Redesigning an antibody Fv against the jujube disease resistance protein At3g14460

The starting design was an antibody Fv that lay across the strands and neighbouring loops of disease resistance protein At3g14460 from Ziziphus jujuba var. spinosa. All structures and outcomes described here are computed predictions, and none was measured in a laboratory.

Target sequence: MESFPEGGLPSKLKGLLVSKCTSLIKNRNDWNLRALQALEFFDFRDDANVKSFPGKDLLPPTLTWLSIGPLASLKRLDMKELQQLTSLKCLIIKECPKLKKLPRLPASLTCLTINECPALKKRCQREKGKDWNIISHIPRIHIDHEPV

Starting design: VH: EVQLQESGPSLVKPSQTLSLTCSVTGDAFETYYWSWIRKFPGNKLEYMGYIAPFGLTNYHPSLKSRISITRDTSKNQHYLQLSSVTTEDTATYYCANESLQYWGEGTLVTVSA VL: DIVLTQSPATLSVTPGDSVSLSCRASQSIGTKLHWYQQKSHESPRLLIKYASTLMSGIPSRFSGSGSGTDFTLSINSVETEDFGMYFCQQSYELPWTFGGGTKLEIK

In silico complex, binder last:
């Protein structure tokens, strides 16, 4: 999905993939993803403009699975907004070359996958990385397809 | 390392359902989309579709009425079913990961009376 | 569907020659174009993603260029192990599509 669909999104929607759609971030009230009470899976891809994610009131707390990337300009993940995802089990971050550090992640997280994020990979090195303490409690961590 | 392996019958009769299994090792199976691709005689490749986490699928429009891709996270497997096959479905079938970087070895399925 | 047209269909060369393989898309796809090598009885091998990013483990004699509709895979000084089929693939929109292939063969 590359643009805002006419008539809004179905209320029973369980999963959503959004690609090449900066308007999701800019016009979030038209999309109203927070009203999607059944939404468990969200995948945001192929955006060259977004510098921080998710921003205020974008994502519903029902999410259990969140994937982001490729996001060429992404520099920051918003700690307060991610912490509101109290059901989140899996976080996937892929191809975010300008993302340099992680915020504190929701306690619910059981799976973290980081692929092709070189600055973040360096910070998440087991025991040596500056962000290791942020992720060390997560049972299943994969970086560039290797368990950590 | 990520490894994918297709398995299933190599011969299927016309009008039957082609059923294949892809077994995955060495990665976080539950977090990825998984794909099926086929290669026809004459070297034509066709992306058949994917299955995402939570069972969400996307299929090639020409196959939409006949294809089903499913997954079993407890077994690290995903499955292809293609119903009502004809000889035109004879191809080598591959499973692959989301980015089409890691492919199975492929399995030739011949549809013949 | 986005059609990818590869040319030439067959390219006959001697080891040591440098070659270029063309892939043209029926509409602009940005840089969402990827190159694969497939040798006889093997699965496809991803060489280059996003038009120009060389995959880990792929020899540096391979390179890719282009954006929009016109893309090129270059092999500087072909080695005997390079003979086989080459396919381009777009990931700009579903259904993802492949080109018809270029066969690189020994002269």
């Amino acid at each position: 999905m590359e643009s805002f669909p006419e008539g809004g999104l179905p209320s029973k929607l369980k999963g959503l993939l959004v690609s090449k759609c900066t308007s999701l971030i800019k016009n979030r009230n038209d999309w109203n993803l927070r009203a999607l009470q059944a939404l468990e899976f969200f995948d945001f891809r192929d955006d060259a403009n977004v510098k921080s994610f998710p921003g205020k009131d974008l994502l519903p707390p029902t999410l259990t699975w969140l994937s982001i990337g490729p996001l060429a300009s992404l520099k920051r993940l918003d700690m307060k907004e991610l912490q509101q995802l109290t059901s989140l089990k899996c976080l996937i971050i892929k191809e975010c070359p300008k993302l340099k550090k992680l915020p504190r992640l929701p306690a619910s997280l059981t799976c973290l996958t980081i692929n092709e994020c070189p600055a973040l990979k360096k910070r998440c090195q087991r025991e040596k990385g500056k962000d290791w303490n942020i992720i060390s409690h997560i049972p299943r961590i994969h970086i560039d397809h290797e368990p950590v | 390392e990520v490894q994918l392996q297709e398995s299933g019958p190599s011969l299927v009769k016309p009008s039957q359902t082609l059923s294949l299994t892809c077994s995955v090792t060495g990665d976080a199976f539950e977090t990825y989309y998984w794909s099926w691709i086929r290669k026809f005689p004459g070297n034509k490749l066709e992306y058949m579709g994917y299955i995402a986490p939570f069972g969400l699928t996307n299929y090639h429009p020409s196959l939409k009425s006949r294809i089903s891709i499913t997954r079993d996270t407890s077994k690290n497997q995903h499955y292809l079913q293609l119903s009502s096959v004809t000889t035109e479905d004879t191809a080598t079938y591959y499973c692959a990961n989301e980015s089409l970087q890691y492919w199975g070895e492929g399995t030739l399925v011949t549809v013949s009376a | 569907d986005i059609v990818l047209t590869q040319s030439p269909a067959t390219l006959s060369v001697t080891p040591g020659d440098s070659v270029s393989l063309s892939c043209r898309a029926s509409q602009s796809i940005g840089t969402k174009l990827h190159w694969y090598q497939q040798k006889s009885h093997e699965s496809p091998r991803l060489l280059i993603k996003y038009a120009s990013t060389l995959m880990s483990g792929i020899p540096s004699r391979f390179s890719g260029s282009g954006s929009g509709t016109d893309f090129t895979l270059s092999i500087n000084s072909v080695e005997t192990e390079d003979f086989g089929m080459y396919f381009c693939q777009q990931s700009y929109e579903l259904p993802w599509t492949f080109g018809g292939g270029t066969k690189l063969e020994i002269k």

Numbering runs sequentially along each chain. Binder residues are marked heavy or light, and all others belong to the target.

The heavy chain covered the strands. Heavy Pro53 and Phe54 rested on target Phe41 and Trp65, heavy Tyr33 hydrogen-bonded to target Asp43, and heavy Glu98 formed salt bridges with target Arg45 and Lys94. The light chain met the loops, where light Lys32 paired with target Asp46 and light Tyr50 hydrogen-bonded to target Glu95. Each candidate was made from, and compared with, the best design so far, called the parent sequence.

1. Heavy Thr31Asn/Pro53Leu with light Leu94Ser underperformed in silico. Heavy Asn31 lost the threonine's contact with target Ile92, heavy Leu53 stayed on target Phe41 and Trp65, and light position 94 made no lasting contact either way. The binder shifted, and heavy Val2 and Asp27 left target His145. No single change could be blamed, and the starting design remained the parent sequence.

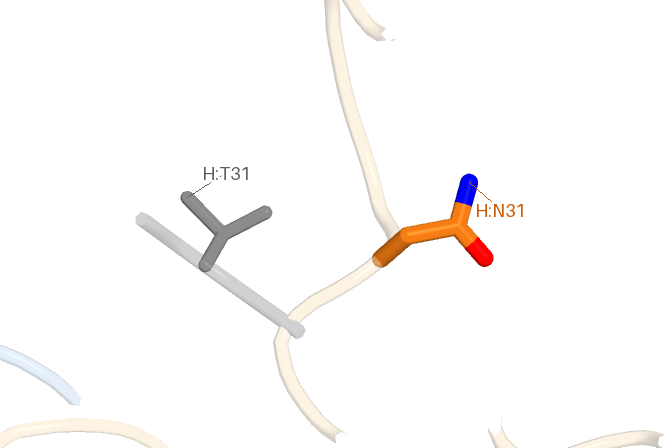
Heavy Thr31Asn, with the old binder laid onto the new pose, the old side chain gray and the new orange; target residues, blue in close-ups, are too distant to be drawn here. In every panel, a dashed line is a polar contact in that particular model; the description keeps to bonds found in a majority of the models.

2. Heavy Thr31Asn/Tyr32Glu with light Trp96Tyr was predicted to boost binding. This time heavy Asn31 kept the contact with target Ile92 and added a hydrogen bond to target Thr113, whose hydroxyl suits an amide partner. Heavy Glu32 only grazed target Asn115 and His145, to which the tyrosine had hydrogen-bonded, and light position 96 had no steady partner before or after. The new bond may have helped offset those losses. All three changes were carried forward.

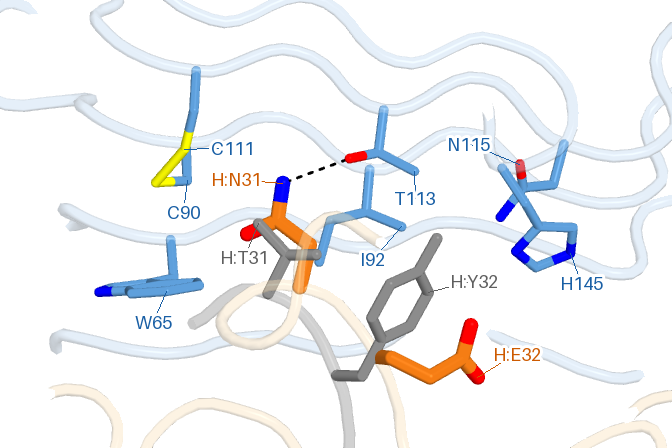
Heavy Thr31Asn/Tyr32Glu with target Ile92, Thr113, Asn115 and His145.

3. Heavy Pro53Arg/Phe54Leu/Tyr102Arg underperformed by a wide margin in silico. No reliable pose emerged, so the new contacts were unknown. In the parent sequence, heavy Pro53 and Phe54 both lay on target Phe41, and heavy Tyr102 on target His145. Placing a charge at a hydrophobic patch while removing aromatic rings was plausibly costly.

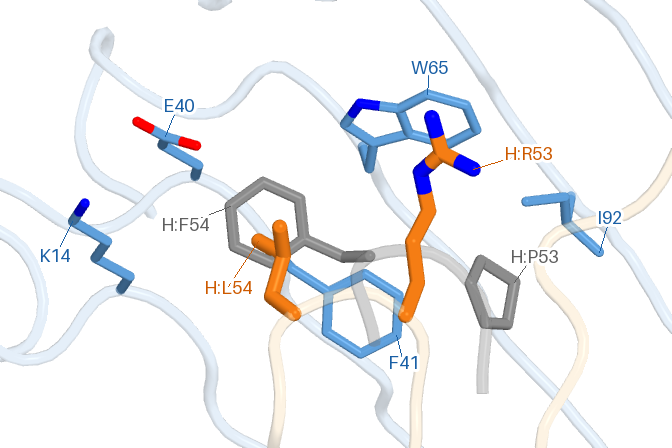
Heavy Pro53Arg/Phe54Leu with target Lys14, Glu40, Phe41 and Trp65.

4. Heavy Asp27Tyr/Pro53Met/Glu98Ile was predicted to diminish binding sharply. The binder could not be placed with confidence. Heavy Asp27 had hydrogen-bonded to target His145, and heavy Pro53 had touched the aromatic patch. Isoleucine cannot reproduce the salt bridges from heavy Glu98 to target Arg45 and Lys94, a likely cost, though not one tested alone.

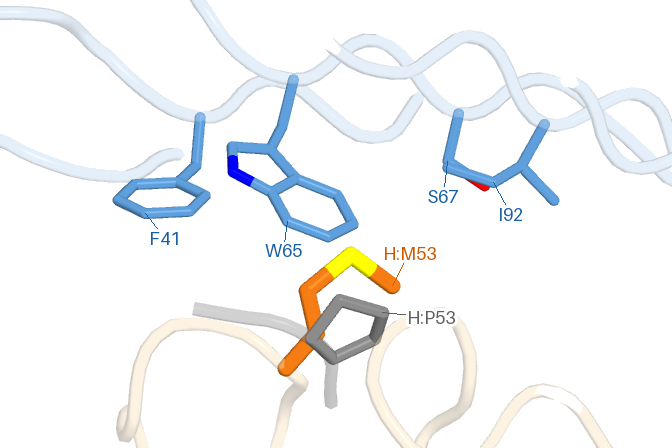
Heavy Pro53Met with target Phe41, Trp65, Ser67 and Ile92.

5. The candidate carrying heavy Ala28Ser/Tyr50Phe/Leu56Phe underperformed in silico. Heavy Ser28 and Phe50 kept their predecessors' contacts with target His142 and Leu17, respectively. Heavy Phe56 retained the leucine's partners and also reached target Leu17. Elsewhere, heavy Asp27 lost its hydrogen bond to target His145, and heavy Tyr33 stopped packing against target Asp43. The larger ring may have unsettled the fit nearby.

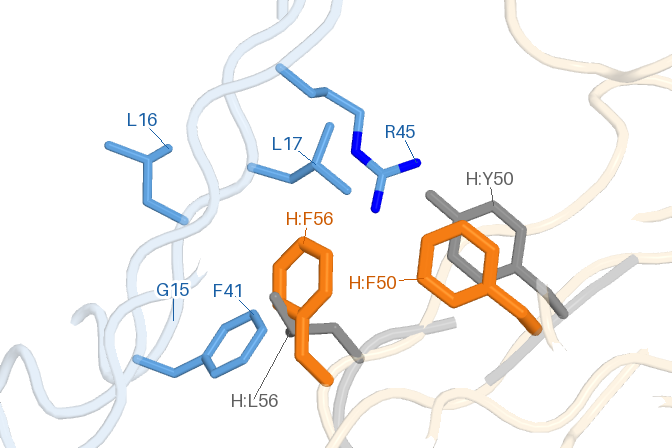
Heavy Tyr50Phe/Leu56Phe with target Gly15, Leu16, Leu17, Phe41 and Arg45.

6. Heavy Pro53Leu with light Lys32Leu/Leu94Ser outperformed the parent sequence in silico. Heavy Leu53, like the proline, lay on target Phe41 and Trp65, and light Ser94 made no lasting contact. Light position 32 traded a salt bridge with target Asp46 for nonpolar contact with target Ala72. Hydrogen bonds appeared from heavy Tyr50 to target Arg45 and from heavy Glu32 to target His145, which heavy Asp27 released. Two of these changes had also been in candidate 1, suggesting that light Leu32 or the altered background made the difference. All three were kept.

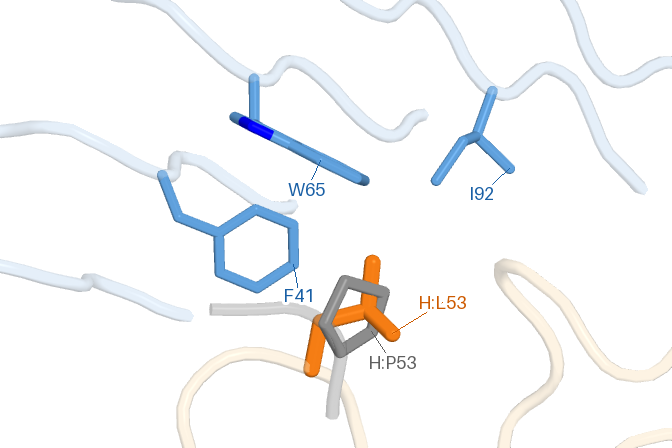
Heavy Pro53Leu with target Phe41, Trp65 and Ile92.

7. For heavy Leu53Pro/Phe54Gly with light Tyr92Val, the prediction was greatly diminished binding. Heavy Phe54 had covered target Glu40, Phe41 and Trp65, whereas glycine merely brushed Phe41. Heavy Pro53 met target Trp65 and Ile92, light position 92 stayed marginal, and heavy Glu98 lost its salt bridge to target Lys94. Since proline had served in earlier parent sequences, the missing phenyl ring was the likelier cause.

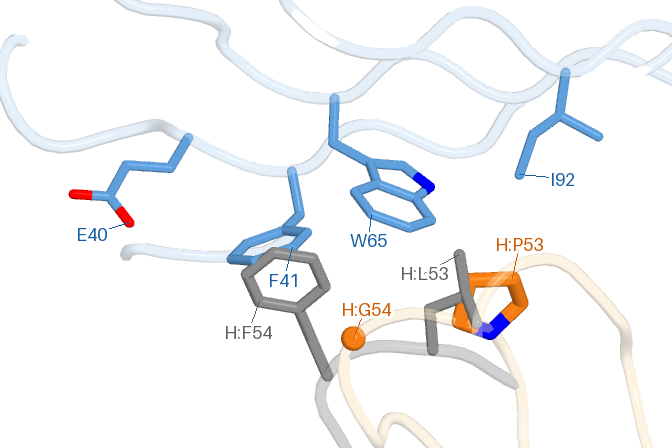
Heavy Leu53Pro/Phe54Gly with target Glu40, Phe41, Trp65 and Ile92.

8. Heavy Asn31Glu/Phe54Met with light Tyr92Met underperformed severely in silico. Heavy Glu31 gained a salt bridge to target Arg140 but gave up the hydrogen bond to target Thr113. Heavy Met54 touched target Lys14 and Phe41, leaving Glu40 and Trp65, while light Met92 reached target Ala48. The new contacts apparently could not make up for the lost bond and aromatic packing.

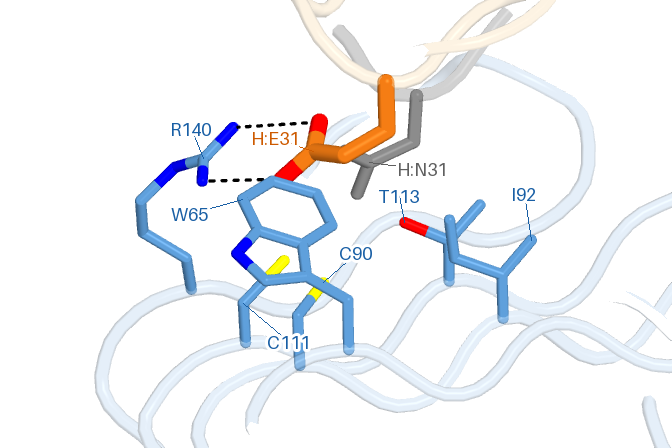
Heavy Asn31Glu with target Trp65, Ile92, Thr113 and Arg140.

9. Heavy Asp27Phe/Phe54Tyr/Leu56Ala was predicted to diminish binding greatly. Heavy Phe27 removed a close approach of like charges at target Glu146 and settled on target His145. However, heavy Tyr54 lost target Glu40, and heavy Ala56 reached only target Leu17, where leucine had also covered Gly15, Leu16 and Phe41. Alanine was probably too short for this surface.

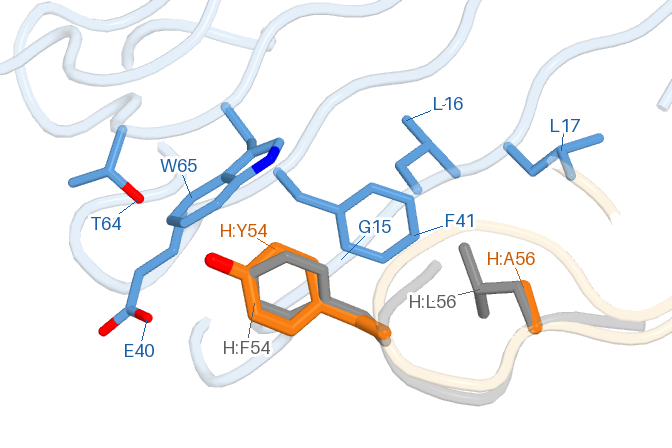
Heavy Phe54Tyr/Leu56Ala with target Gly15, Leu16, Leu17, Glu40, Phe41 and Trp65.

10. In silico, heavy Glu32Pro with light Tyr50Lys/Tyr96Leu underperformed by a large margin. The binder moved, and heavy position 32 left target His145 for Phe41, Trp65 and Ile92. Light Lys50 formed a salt bridge with target Glu95 but lost the ring's contact with target Pro97. Light Leu96 could not keep the hydrogen bonds that tyrosine by now made to target Arg45 and Asp46. Both those losses and proline's constraint on the backbone may have mattered.

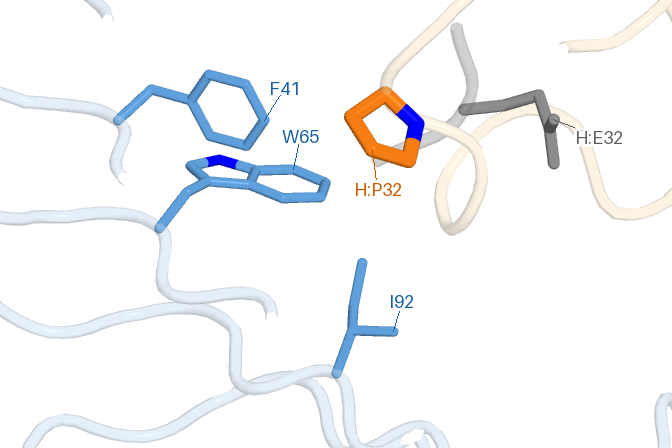
Heavy Glu32Pro with target Phe41, Trp65 and Ile92, the old binder laid onto the new pose.

11. Heavy Leu53Trp/Tyr102Phe with light Tyr50Pro was expected to diminish binding steeply. Both heavy positions kept their partners, but light Pro50 touched target Pro118 in place of Glu95 and Pro97. Heavy Asn31, Glu32 and Tyr33 lost hydrogen bonds to target Thr113, His145 and Ser67, respectively. The bulky tryptophan or the rigid proline may have pushed these polar groups out of alignment.

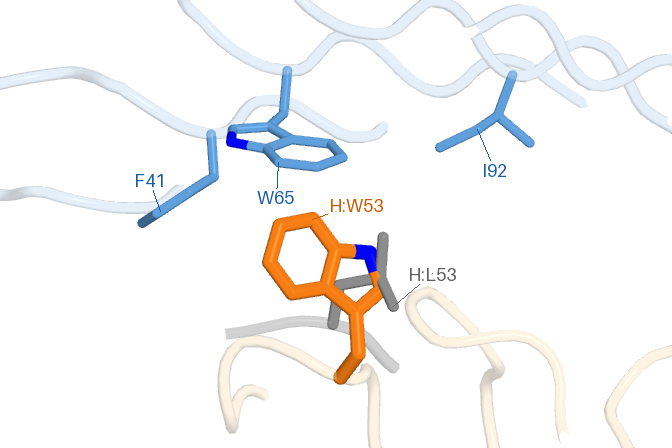
Heavy Leu53Trp with target Phe41, Trp65 and Ile92.

12. Heavy Tyr33Leu/Ala52Val with light Leu32Glu greatly underperformed in silico. Its pose was too uncertain to interpret. Heavy Tyr33 had hydrogen-bonded to target Asp43, Ser67 and Lys94, which a leucine side chain cannot do. Heavy Ala52 had only skimmed target Leu17. Replacing light Leu32, which lay on target Ala72, with a charged residue may have added to the cost.

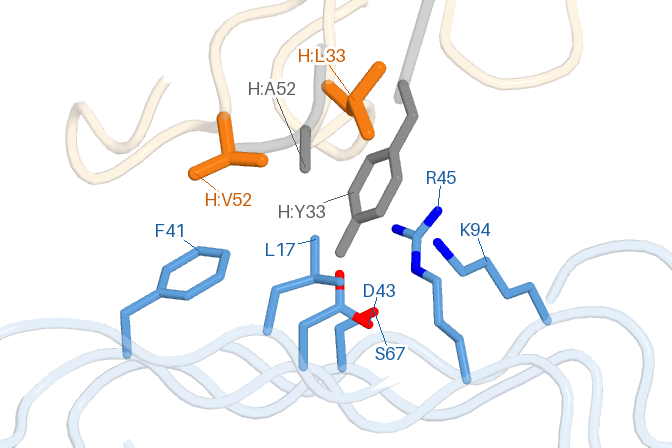
Heavy Tyr33Leu/Ala52Val with target Leu17, Asp43, Ser67 and Lys94.

13. With heavy Tyr33Phe/Leu56Gly and light Leu32Thr, predicted binding diminished sharply. Heavy Phe33 lay against target Asp43 and Arg45 but, lacking a hydroxyl, made none of the tyrosine's hydrogen bonds. Heavy Gly56 lost all steady contact, and light Thr32 scarcely reached target Ala72. The hydroxyl thus looked important, although the lost packing could also explain the result.

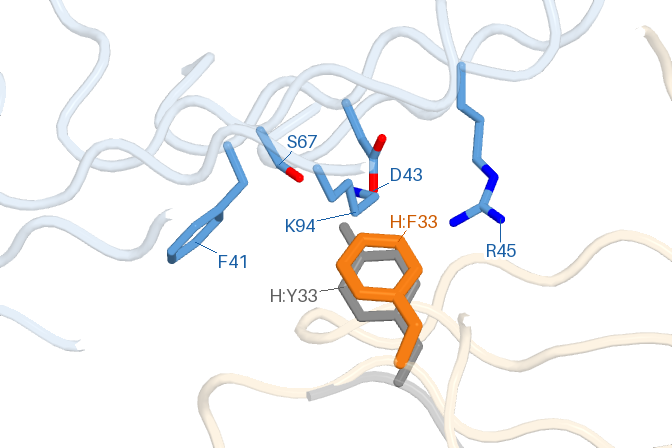
Heavy Tyr33Phe with target Asp43, Arg45, Ser67 and Lys94.

14. Heavy Asp27Ile/Tyr33Gln/Leu53Val underperformed the parent sequence badly in silico. No dependable pose was found. The changes removed the charge near target Glu146 and shortened the side chain on target Phe41 and Trp65. Glutamine can form hydrogen bonds, but it may have lacked the reach and rigidity of heavy Tyr33 at target Asp43, Ser67 and Lys94.

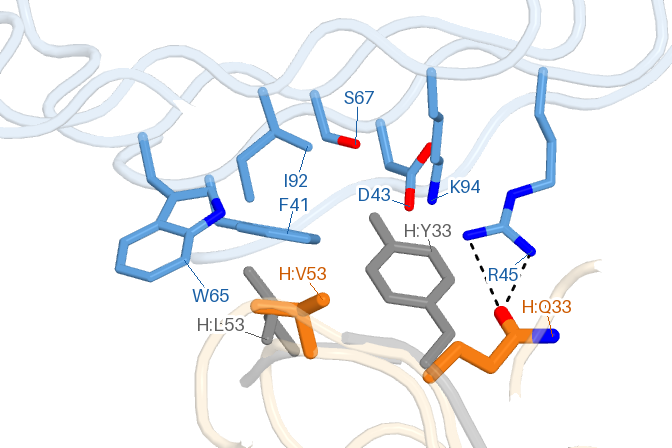
Heavy Tyr33Gln/Leu53Val with target Phe41, Asp43, Trp65, Ser67 and Lys94.

15. Heavy Asn58Ser with light Gly30Asp/Thr31Ile was predicted to boost binding. None of these positions had made steady contact, and heavy Ser58 still made none. Light Asp30, however, formed a salt bridge with target Lys98, and light Ile31 met the nonpolar ring of target Pro97. Light Tyr50 lost its hydrogen bond to target Glu95 but gained contact with target Pro118. The benefit probably came from extending the interface along this loop, and the candidate became the parent sequence.

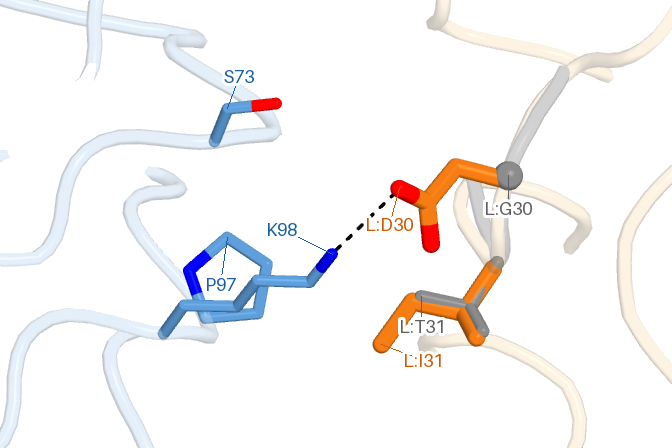
Light Gly30Asp/Thr31Ile with target Ser73, Pro97 and Lys98, the old binder laid onto the new pose.

16. Heavy Asn97Tyr/Tyr102Leu with light Ser91Trp underperformed drastically in silico. It yielded no trustworthy pose. Heavy Tyr102 had rested on target His145, which heavy Asn97 only grazed, and light Ser91 had just reached target Pro70 and Glu95. There may have been no room for large rings in place of the two small residues.

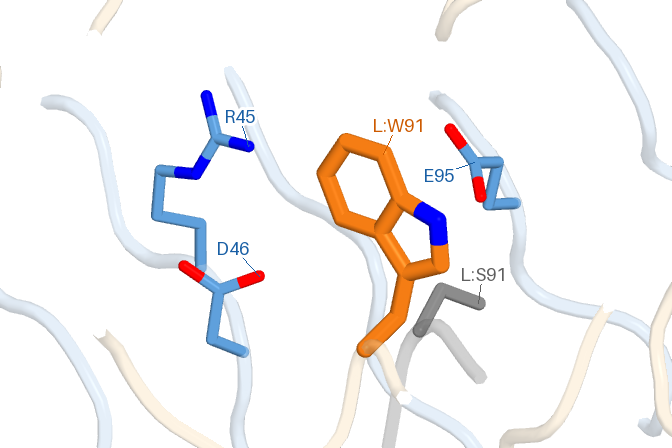
Light Ser91Trp with target Arg45, Asp46 and Glu95.

17. Heavy Asn97Gly with light Tyr50Ser/Ser91Leu was predicted to diminish binding severely. The binder shifted, and none of the new residues held a steady contact. Heavy Asn97 and light Ser91 had been marginal, but light Tyr50 had lain against target Glu95, Pro97, Glu116 and Pro118 and hydrogen-bonded to the Glu116 backbone. Losing that ring was probably the main cost.

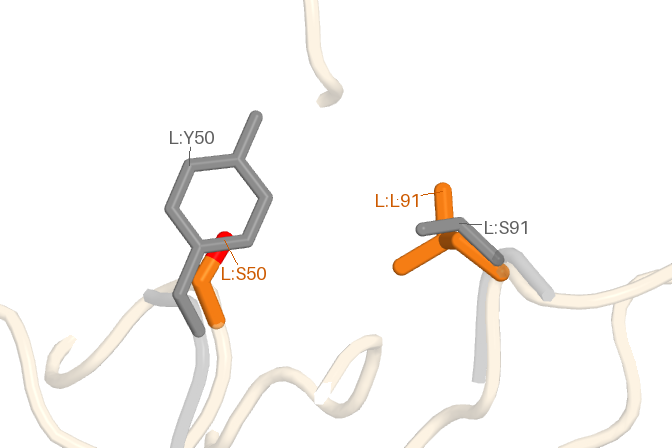
Light Tyr50Ser/Ser91Leu, the old binder laid onto the new pose, with no target residue near enough to be drawn.

The best design was candidate 15, which also carried the changes of candidates 2 and 6: in all, heavy Thr31Asn/Tyr32Glu/Pro53Leu/Asn58Ser and light Gly30Asp/Thr31Ile/Lys32Leu/Leu94Ser/Trp96Tyr. It far outperformed the starting design in silico, and its interface was predicted with confidence.

Final design: VH: EVQLQESGPSLVKPSQTLSLTCSVTGDAFENEYWSWIRKFPGNKLEYMGYIALFGLTSYHPSLKSRISITRDTSKNQHYLQLSSVTTEDTATYYCANESLQYWGEGTLVTVSA VL: DIVLTQSPATLSVTPGDSVSLSCRASQSIDILLHWYQQKSHESPRLLIKYASTLMSGIPSRFSGSGSGTDFTLSINSVETEDFGMYFCQQSYESPYTFGGGTKLEIK

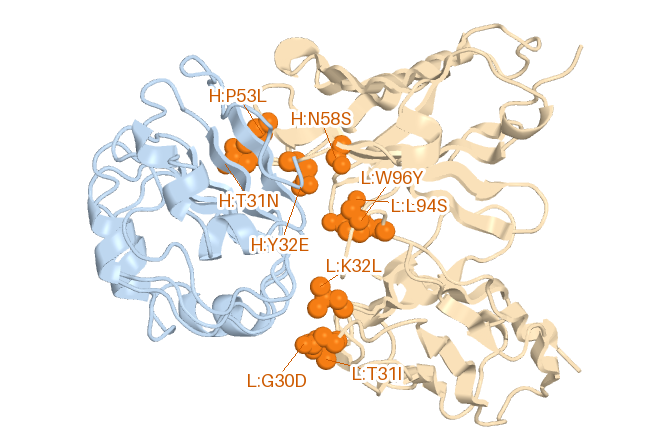
The whole final complex, with the target pale blue, the binder pale orange and the side chains that differ from the start as orange spheres.

The predictions favored a binder that matched each region of the target in kind. Over the strands around target Leu17, Phe41 and Trp65, that meant hydrophobic cover from heavy Leu53, Phe54 and Leu56. At the polar centre, it meant heavy Tyr33 bonding to target Asp43, Ser67 and Lys94, an acid at heavy position 98 for target Arg45 and Lys94, and tyrosines at heavy position 50 and light position 96 for target Arg45. Heavy Asn31 supplied a partner for target Thr113, though not in every background. Along the target's loops, the favored design had an aromatic ring at light position 50, an acid at light position 30 facing target Lys98, and aliphatic side chains at light positions 31 and 32 for target Pro97 and Ala72.

Because the changes came in groups, these individual preferences remained inferences. On that basis, the predictions argued against replacing heavy Tyr33, heavy Phe54, heavy Glu98 or light Tyr50, shrinking heavy Leu56, or putting charge or great bulk at heavy position 53. They favored preserving the central contacts and adding complementary ones at the rim.